# Recognition of an IraD/Gp25-like domain by a minibinder

Target, an IraD/Gp25-like domain-containing protein: MMGVNAENGKSLSGRAHLRQSIRDILTTPLGSRVLRRDYGSRLPRLVDAPLNHETQIEFYAATAEALAKWEPRFRLEKVQVDRSGSGRIVLELTGVYLPDGKPIHMDGILG

Starting binder, 94 residues: QNLPNDISFSIDKEGNFILTIDLGKLKFFLEAPKKHLKKQVEAGKKIVKIAEKTKDKETLKKLVKKVLLEMYKKVGYPNSSSKDFKVYIKTKSQ

Predicted structure:
């Protein structure tokens, strides 16, 4: 479950769409889309892994790889992984929304 | 103790992937294009393992430089001016 929900605002509709797209990309298992089997990310297969510094690197690489491929409107500047109070994995993203060149921050729960 | 304070991943304006491993007084920046992502991740994991097992910072820098040199030879273009796989080490927190 992603902590970022759609916001249907006027001047912010593009950013709300970006957040939805990123959530969809990161939570879609590779091979799960019939007409686009390479769409998505490796993250759904990683969420059950123990969280340590090595798996953090895998989370980050999977995130960067998927967004670089499927979301050209976003340039990733930082990704962090954390564990919520429930023990679930939370990703935090900071980057640039390229259509306006301004920073954007988002987070979500992956497992 | 050399446990990472922070590990992060970014993409620069040229599309290069930058893996940052911040140990406090030492920071490692592994920069590579996406075609070398697998080896970049491999190098990052080795650095973390070495840091977790090495308390002396000078020994840590020496071991990490050795790992990075080996990985650079495997992915780098030693006779080219290409900087396809770059690693930077900073010794002070800024």
């Amino acid at each position: 479950m992603m902590g970022v929900n759609a916001e249907n605002g006027k001047s912010l509709s593009g950013r709300a769409h970006l957040r939805q797209s990123i959530r969809d990309i990161l939570t879609t298992p590779l091979g799960s889309r019939v007409l686009r089997r390479d769409y998505g990310s490796r993250l759904p297969r990683l969420v059950d892994a123990p969280l340590n510094h090595e798996t953090q690197i895998e989370f980050y690489a999977a995130t960067a790889e998927a967004l670089a491929k499927w979301e050209p409107r976003f340039r990733l500047e930082k990704v962090q992984v954390d564990r919520s109070g429930s023990g679930r994995i939370v990703l935090e993203l900071t980057g640039v929304y390229l259509p306006d060149g301004k920073p954007i921050h988002m987070d979500g729960i992956l497992g | 103790q050399n446990l990472p304070n922070d590990i992060s991943f970014s993409i620069d304006k040229e599309g290069n992937f930058i893996l940052t491993i911040d140990l406090g007084k030492l920071k490692f920046f592994l920069e590579a294009p996406k075609k070398h992502l697998k080896k970049q991740v491999e190098a990052g994991k080795k650095i973390v393992k070495i840091a977790e097992k090495t308390k002396d910072k000078e020994t840590l820098k020496k071991l990490v430089k050795k790992v990075l040199l080996e990985m650079y030879k495997k992915v780098g273009y030693p006779n080219s001016s290409s900087k396809d796989f770059k690693v930077y080490i900073k010794t002070k927190s800024q």

The target site combines a helical face with a strand running through L76, E77, K78 and V79. Target I57, Y60, A61 and A64 form a largely nonpolar centre, flanked by H53 and the acidic E54, E58 and E65. The binder meets this site with its first two strands and first helix.

All structures and changes in binding described here are computed, not measured. Each mutant is built on and compared with the incumbent, the best design so far. Substitutions are always in the binder.

## 1. D6→N + F9→L + D12→Y + K49→R

This mutant is predicted to bind far more loosely than the starting design. Originally, binder D6 and K49 form salt bridges with target K78 and E54, while F9 covers target Y60, A61 and A64. Losing a charge and an aromatic ring may both matter, but no reliable pose emerges to separate them.

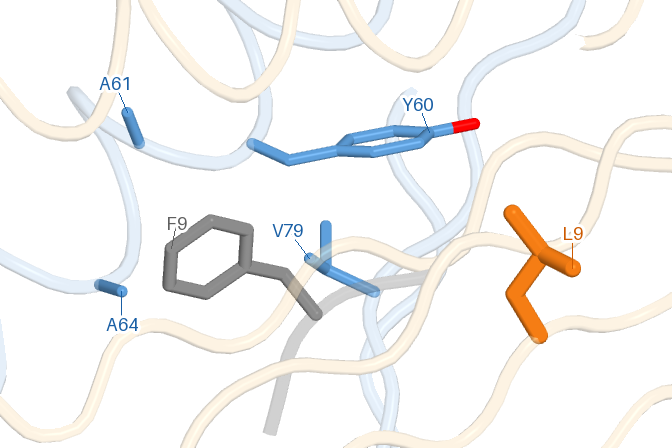
F9→L laid onto the earlier pose, with the old side chain gray, the new one orange, and target Y60, A61 and A64 blue. In every panel, a dashed line is a polar contact in that particular model; only those that persist from model to model count as bonds in the text.

## 2. D6→T + D12→W + K13→D + K45→R

The binder with these substitutions is modelled as a far weaker hit. Threonine cannot keep the salt bridge to target K78, and arginine reshapes the helix residue paired with target E58. The mutant cannot be placed with confidence, so neither explanation is established.

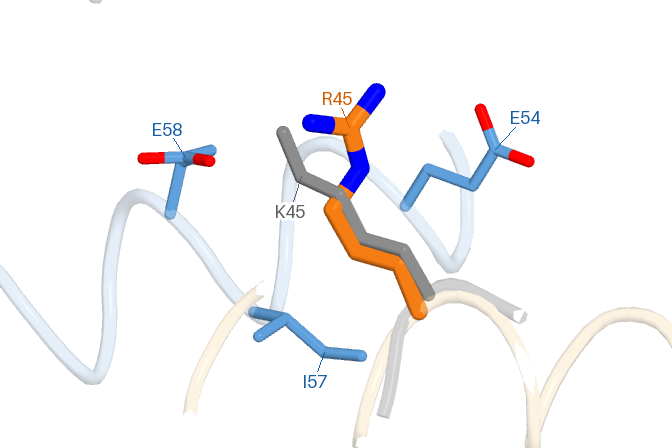
K45→R beside target E54, I57 and E58.

## 3. F9→N + F17→M

For this pair, predicted binding is about steady, and the incumbent stays. On the first strand, N9 still touches target Y60 and hydrogen-bonds to the V79 backbone. On the second, residue 17 leaves target A64, E65 and A68 for Y60. The pose shifts, and new hydrogen bonds may offset the lost aromatic packing.

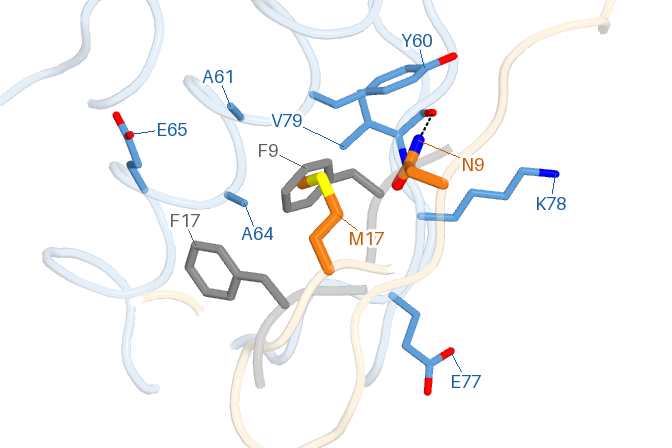
F9→N + F17→M with target Y60, A64, E65 and V79.

## 4. D6→W + S10→R + F17→I + E52→D

Computed binding strength is far lower than the incumbent's. W6 gives up the bonds to target K78 and Q80, I17 loses its hold on the target helix, and R10 only grazes target E77. D52 retains the hydrogen bond to target H53, making positions 6 and 17 likelier causes.

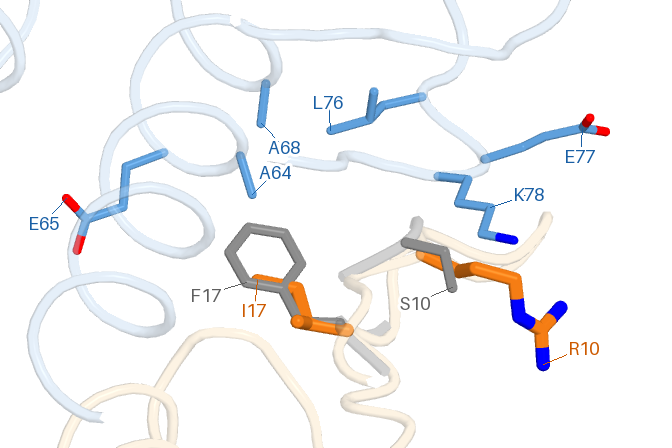
F17→I + S10→R with target A64, E65, A68 and E77.

## 5. S8→W + V41→W

With two added tryptophans, the binder is expected to hold far more loosely, and its pose is uncertain. In the incumbent, S8 lies against target K78 and the helix residue V41 against target I57. Either space may be too tight for an indole ring.

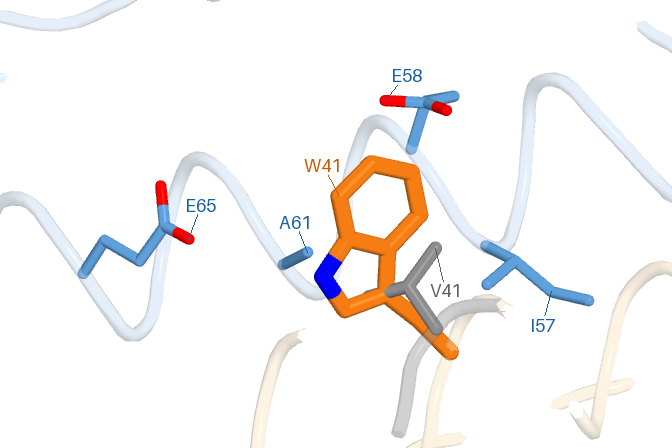
V41→W beside target I57, E58 and A61.

## 6. F9→H + I11→K + D12→S + F17→L

This mutant is a far weaker predicted hit, with no dependable pose. Binder F9, I11 and F17 ordinarily cluster around target A64, with I11 also reaching target A68 and L76. A polar histidine and a charged lysine probably suit that nonpolar patch poorly.

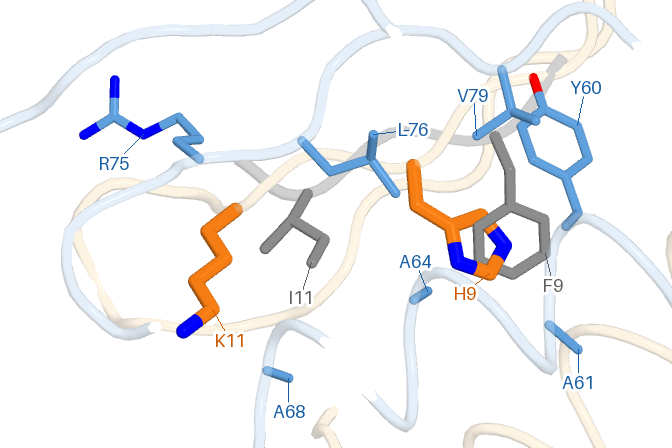
F9→H + I11→K with target Y60, A64, A68 and L76.

## 7. I11→V + F17→Y

Here predicted binding is higher, and both substitutions are carried forward. The shorter V11 leaves target A64 and A68 and rests against L76 and E77, its backbone hydrogen bond moving from target L76 to E77. Y17 keeps a ring against target A64. The strands may pair more comfortably, although binder D6 loses its salt bridge and neither substitution is tested alone.

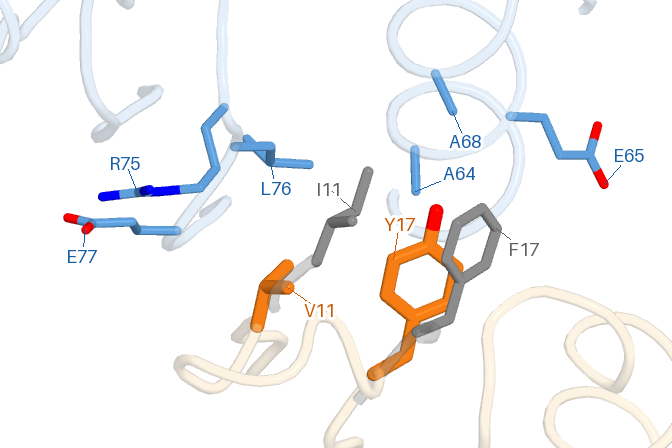
I11→V + F17→Y with target A64, A68, L76 and E77.

## 8. D6→H + V11→D

Modelled affinity falls far below the new incumbent's. H6 gains contact with target K78, but D11 loses valine's packing on target L76 and E77, making only a backbone hydrogen bond to L76. A carboxylate is probably costly to desolvate beside this leucine.

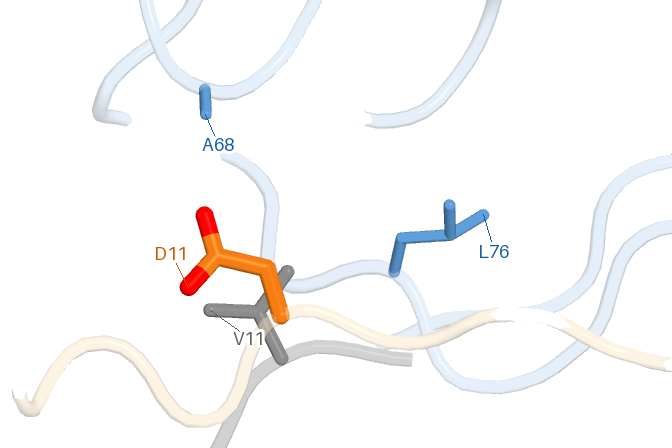
V11→D near target A68 and L76, with the old binder laid onto the new pose.

## 9. S10→E + V41→A + K53→A + K61→Y

This mutant is predicted to bind more tightly and becomes the incumbent. Where serine only brushed the target strand, E10 lies against target K78, a plausible charge match. A41 eases away from target I57 while binder K45 gains contact with it and L37 reaches target A64, suggesting a better-seated helix. Binder positions 53 and 61 make no lasting target contact.

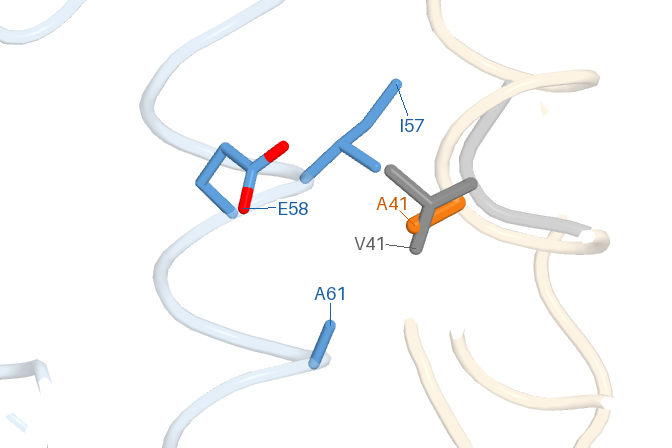
V41→A beside target I57, E58 and A61.

## 10. P4→H + E10→K + V11→Y + V48→W

The resulting binder is a weaker computed hit. K10 loses contact with target K78, as like charges might, and H4 moves from target H53 to Q80. Y11 keeps the backbone bond but trades target L76 for R75, while W48 stays on target H53. Poorer matching along the strand may explain the decline.

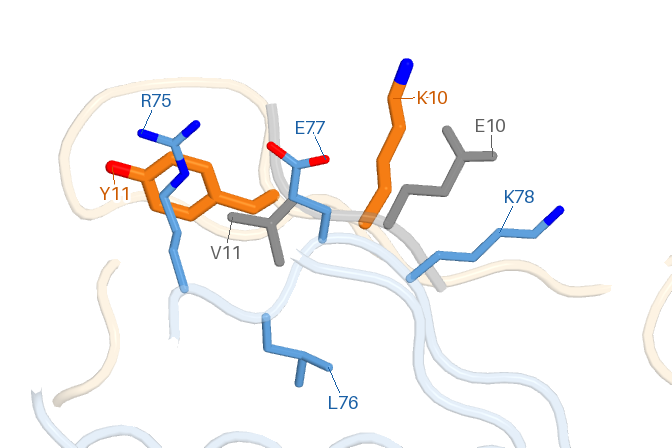
V11→Y + E10→K with target R75, L76, E77 and K78.

## 11. S8→V + E10→L + L19→W + K45→R

For this set, predicted binding is far lower and the pose unresolved. L10 removes the acid beside target K78, W19 adds bulk where leucine fits against target I57 and Y60, and R45 alters the partner of target E58. Any of these could contribute.

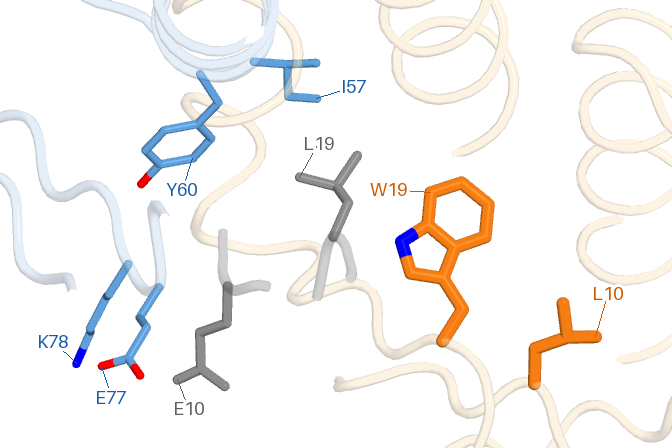
L19→W + E10→L laid onto the earlier pose, with target I57, Y60 and K78.

## 12. E42→L + V48→I

Predicted binding strength is roughly level with the incumbent's, and neither substitution is kept. I48 preserves the packing on target H53 and extends to E54, so one extra carbon seems tolerated. Binder position 42 has no stable target contact before or after.

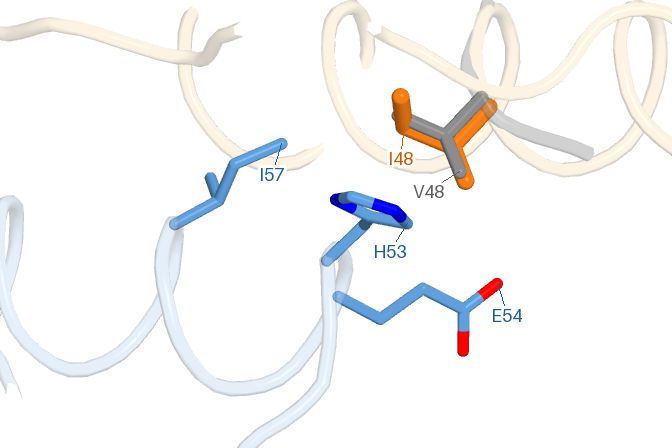
V48→I beside target H53, E54 and I57.

## 13. I7→L + F9→L + A41→H + K45→R

The mutant is expected to bind far more loosely and has no trustworthy pose. In the incumbent, I7 fits against target H53 and I57, and F9 against target Y60, A64 and V79. Leucines keep the hydrophobicity but change the shape, while H41 may crowd target I57 and A61.

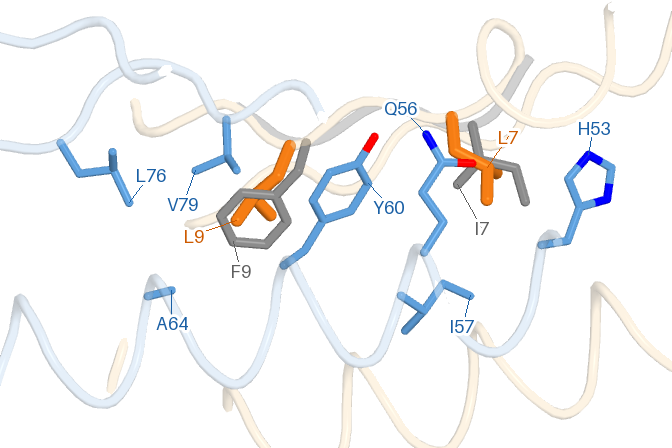
F9→L + I7→L with target H53, I57, Y60 and V79.

## 14. K25→G + K49→R + L68→I + D84→P

This binder is a stronger predicted hit, and all four substitutions are carried forward. K49 in the incumbent merely touches target E54, whereas R49 forms a salt bridge, perhaps helped by arginine's reach. Binder D6 also gains a hydrogen bond to target H53. The other three positions make no consistent target contact, though indirect effects remain possible.

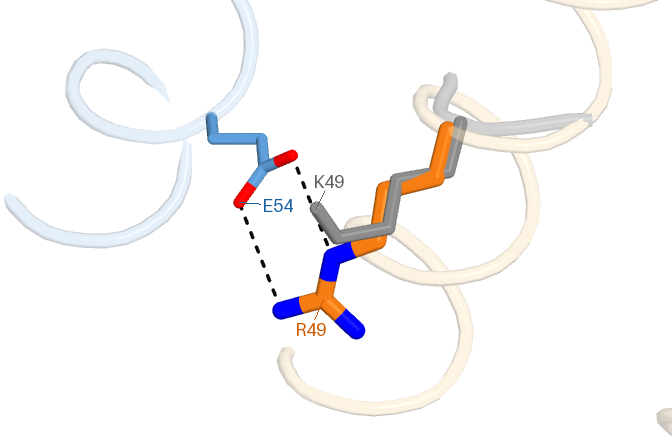
K49→R beside target E54.

## 15. S8→A + Y17→F + E42→D + K45→Y

For this combination, computed binding is far lower, with no settled pose. Tyrosine cannot replace the salt bridge from binder K45 to target E58, and D42 keeps a negative charge near that acid. Uncompensated repulsion is a plausible cause, although the lost hydroxyl of binder Y17 may also count.

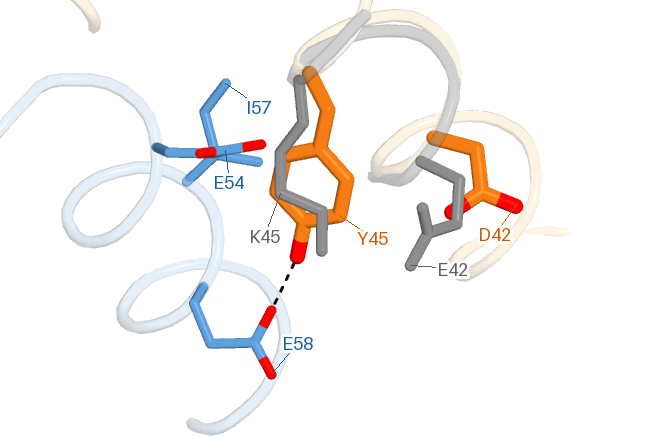
K45→Y + E42→D with target E54, I57 and E58.

## 16. N2→W + V48→R

Modelled binding strength is far below the incumbent's. W2 finds no steady partner. R48 hydrogen-bonds to target H53, but binder D6 and L23 lose their contacts with that histidine, suggesting that the long, charged side chain disrupts its surroundings.

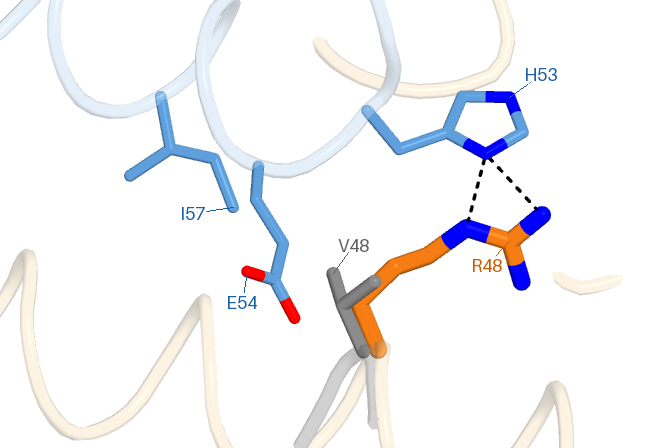
V48→R beside target H53, E54 and I57.

## 17. N2→Y + P4→W + K38→E + E52→D

This mutant is predicted to bind far more loosely and cannot be positioned reliably. Large rings replace loop residues that skim target D82, E38 brings an acid near target E65, and D52 shortens a hydrogen-bond partner of target H53. These mostly light contacts do not readily explain so large a loss.

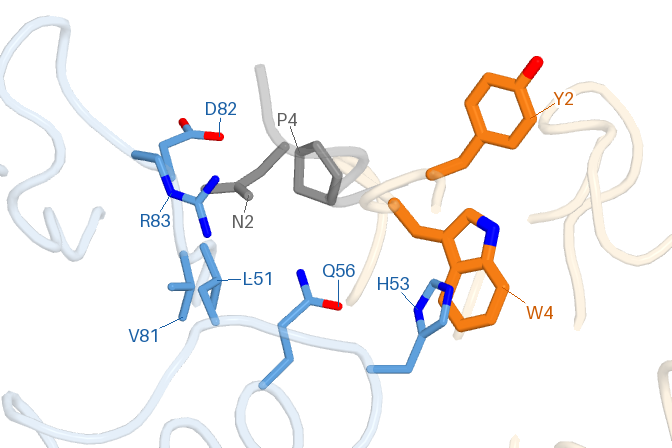
P4→W + N2→Y with target Q56, V81 and D82.

## What the target asks of a binder

The best design is mutant 14, which includes the substitutions of mutants 7 and 9. Its interface is confidently modelled, and its predicted binding is far better than the starting design's.

Final sequence: QNLPNDISFEVDKEGNYILTIDLGGLKFFLEAPKKHLKKQAEAGKKIVRIAEATKDKETLYKLVKKVILEMYKKVGYPNSSSKPFKVYIKTKSQ

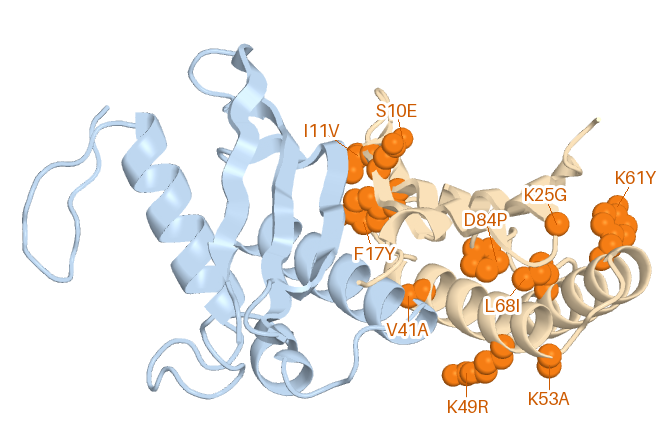
The final complex, with the target pale blue, the binder pale orange, and side chains that differ from the start as orange spheres.

The predictions favor a binder strand that pairs with the target backbone at E77 and V79. It carries nonpolar I7 and F9 against target Y60, a compact V11 against target L76, and an acidic E10 beside target K78. Binder Y17, L19 and L37 cover the target helix, with a small residue at position 41. Aromatic rings at 9 and 17 are not the only option, since asparagine and methionine together fare comparably.

On the binder helix, the predictions favor cationic K45 and R49 opposite target E58 and E54. Target H53 is best met by a modest aliphatic residue at 48, with binder D6 and E52 supplying hydrogen bonds.

Disfavored designs put charge or bulk at binder positions 11 or 48, enlarge 41, or replace K45, even with arginine. Because every mutant combines substitutions, these preferences for individual positions remain inferences.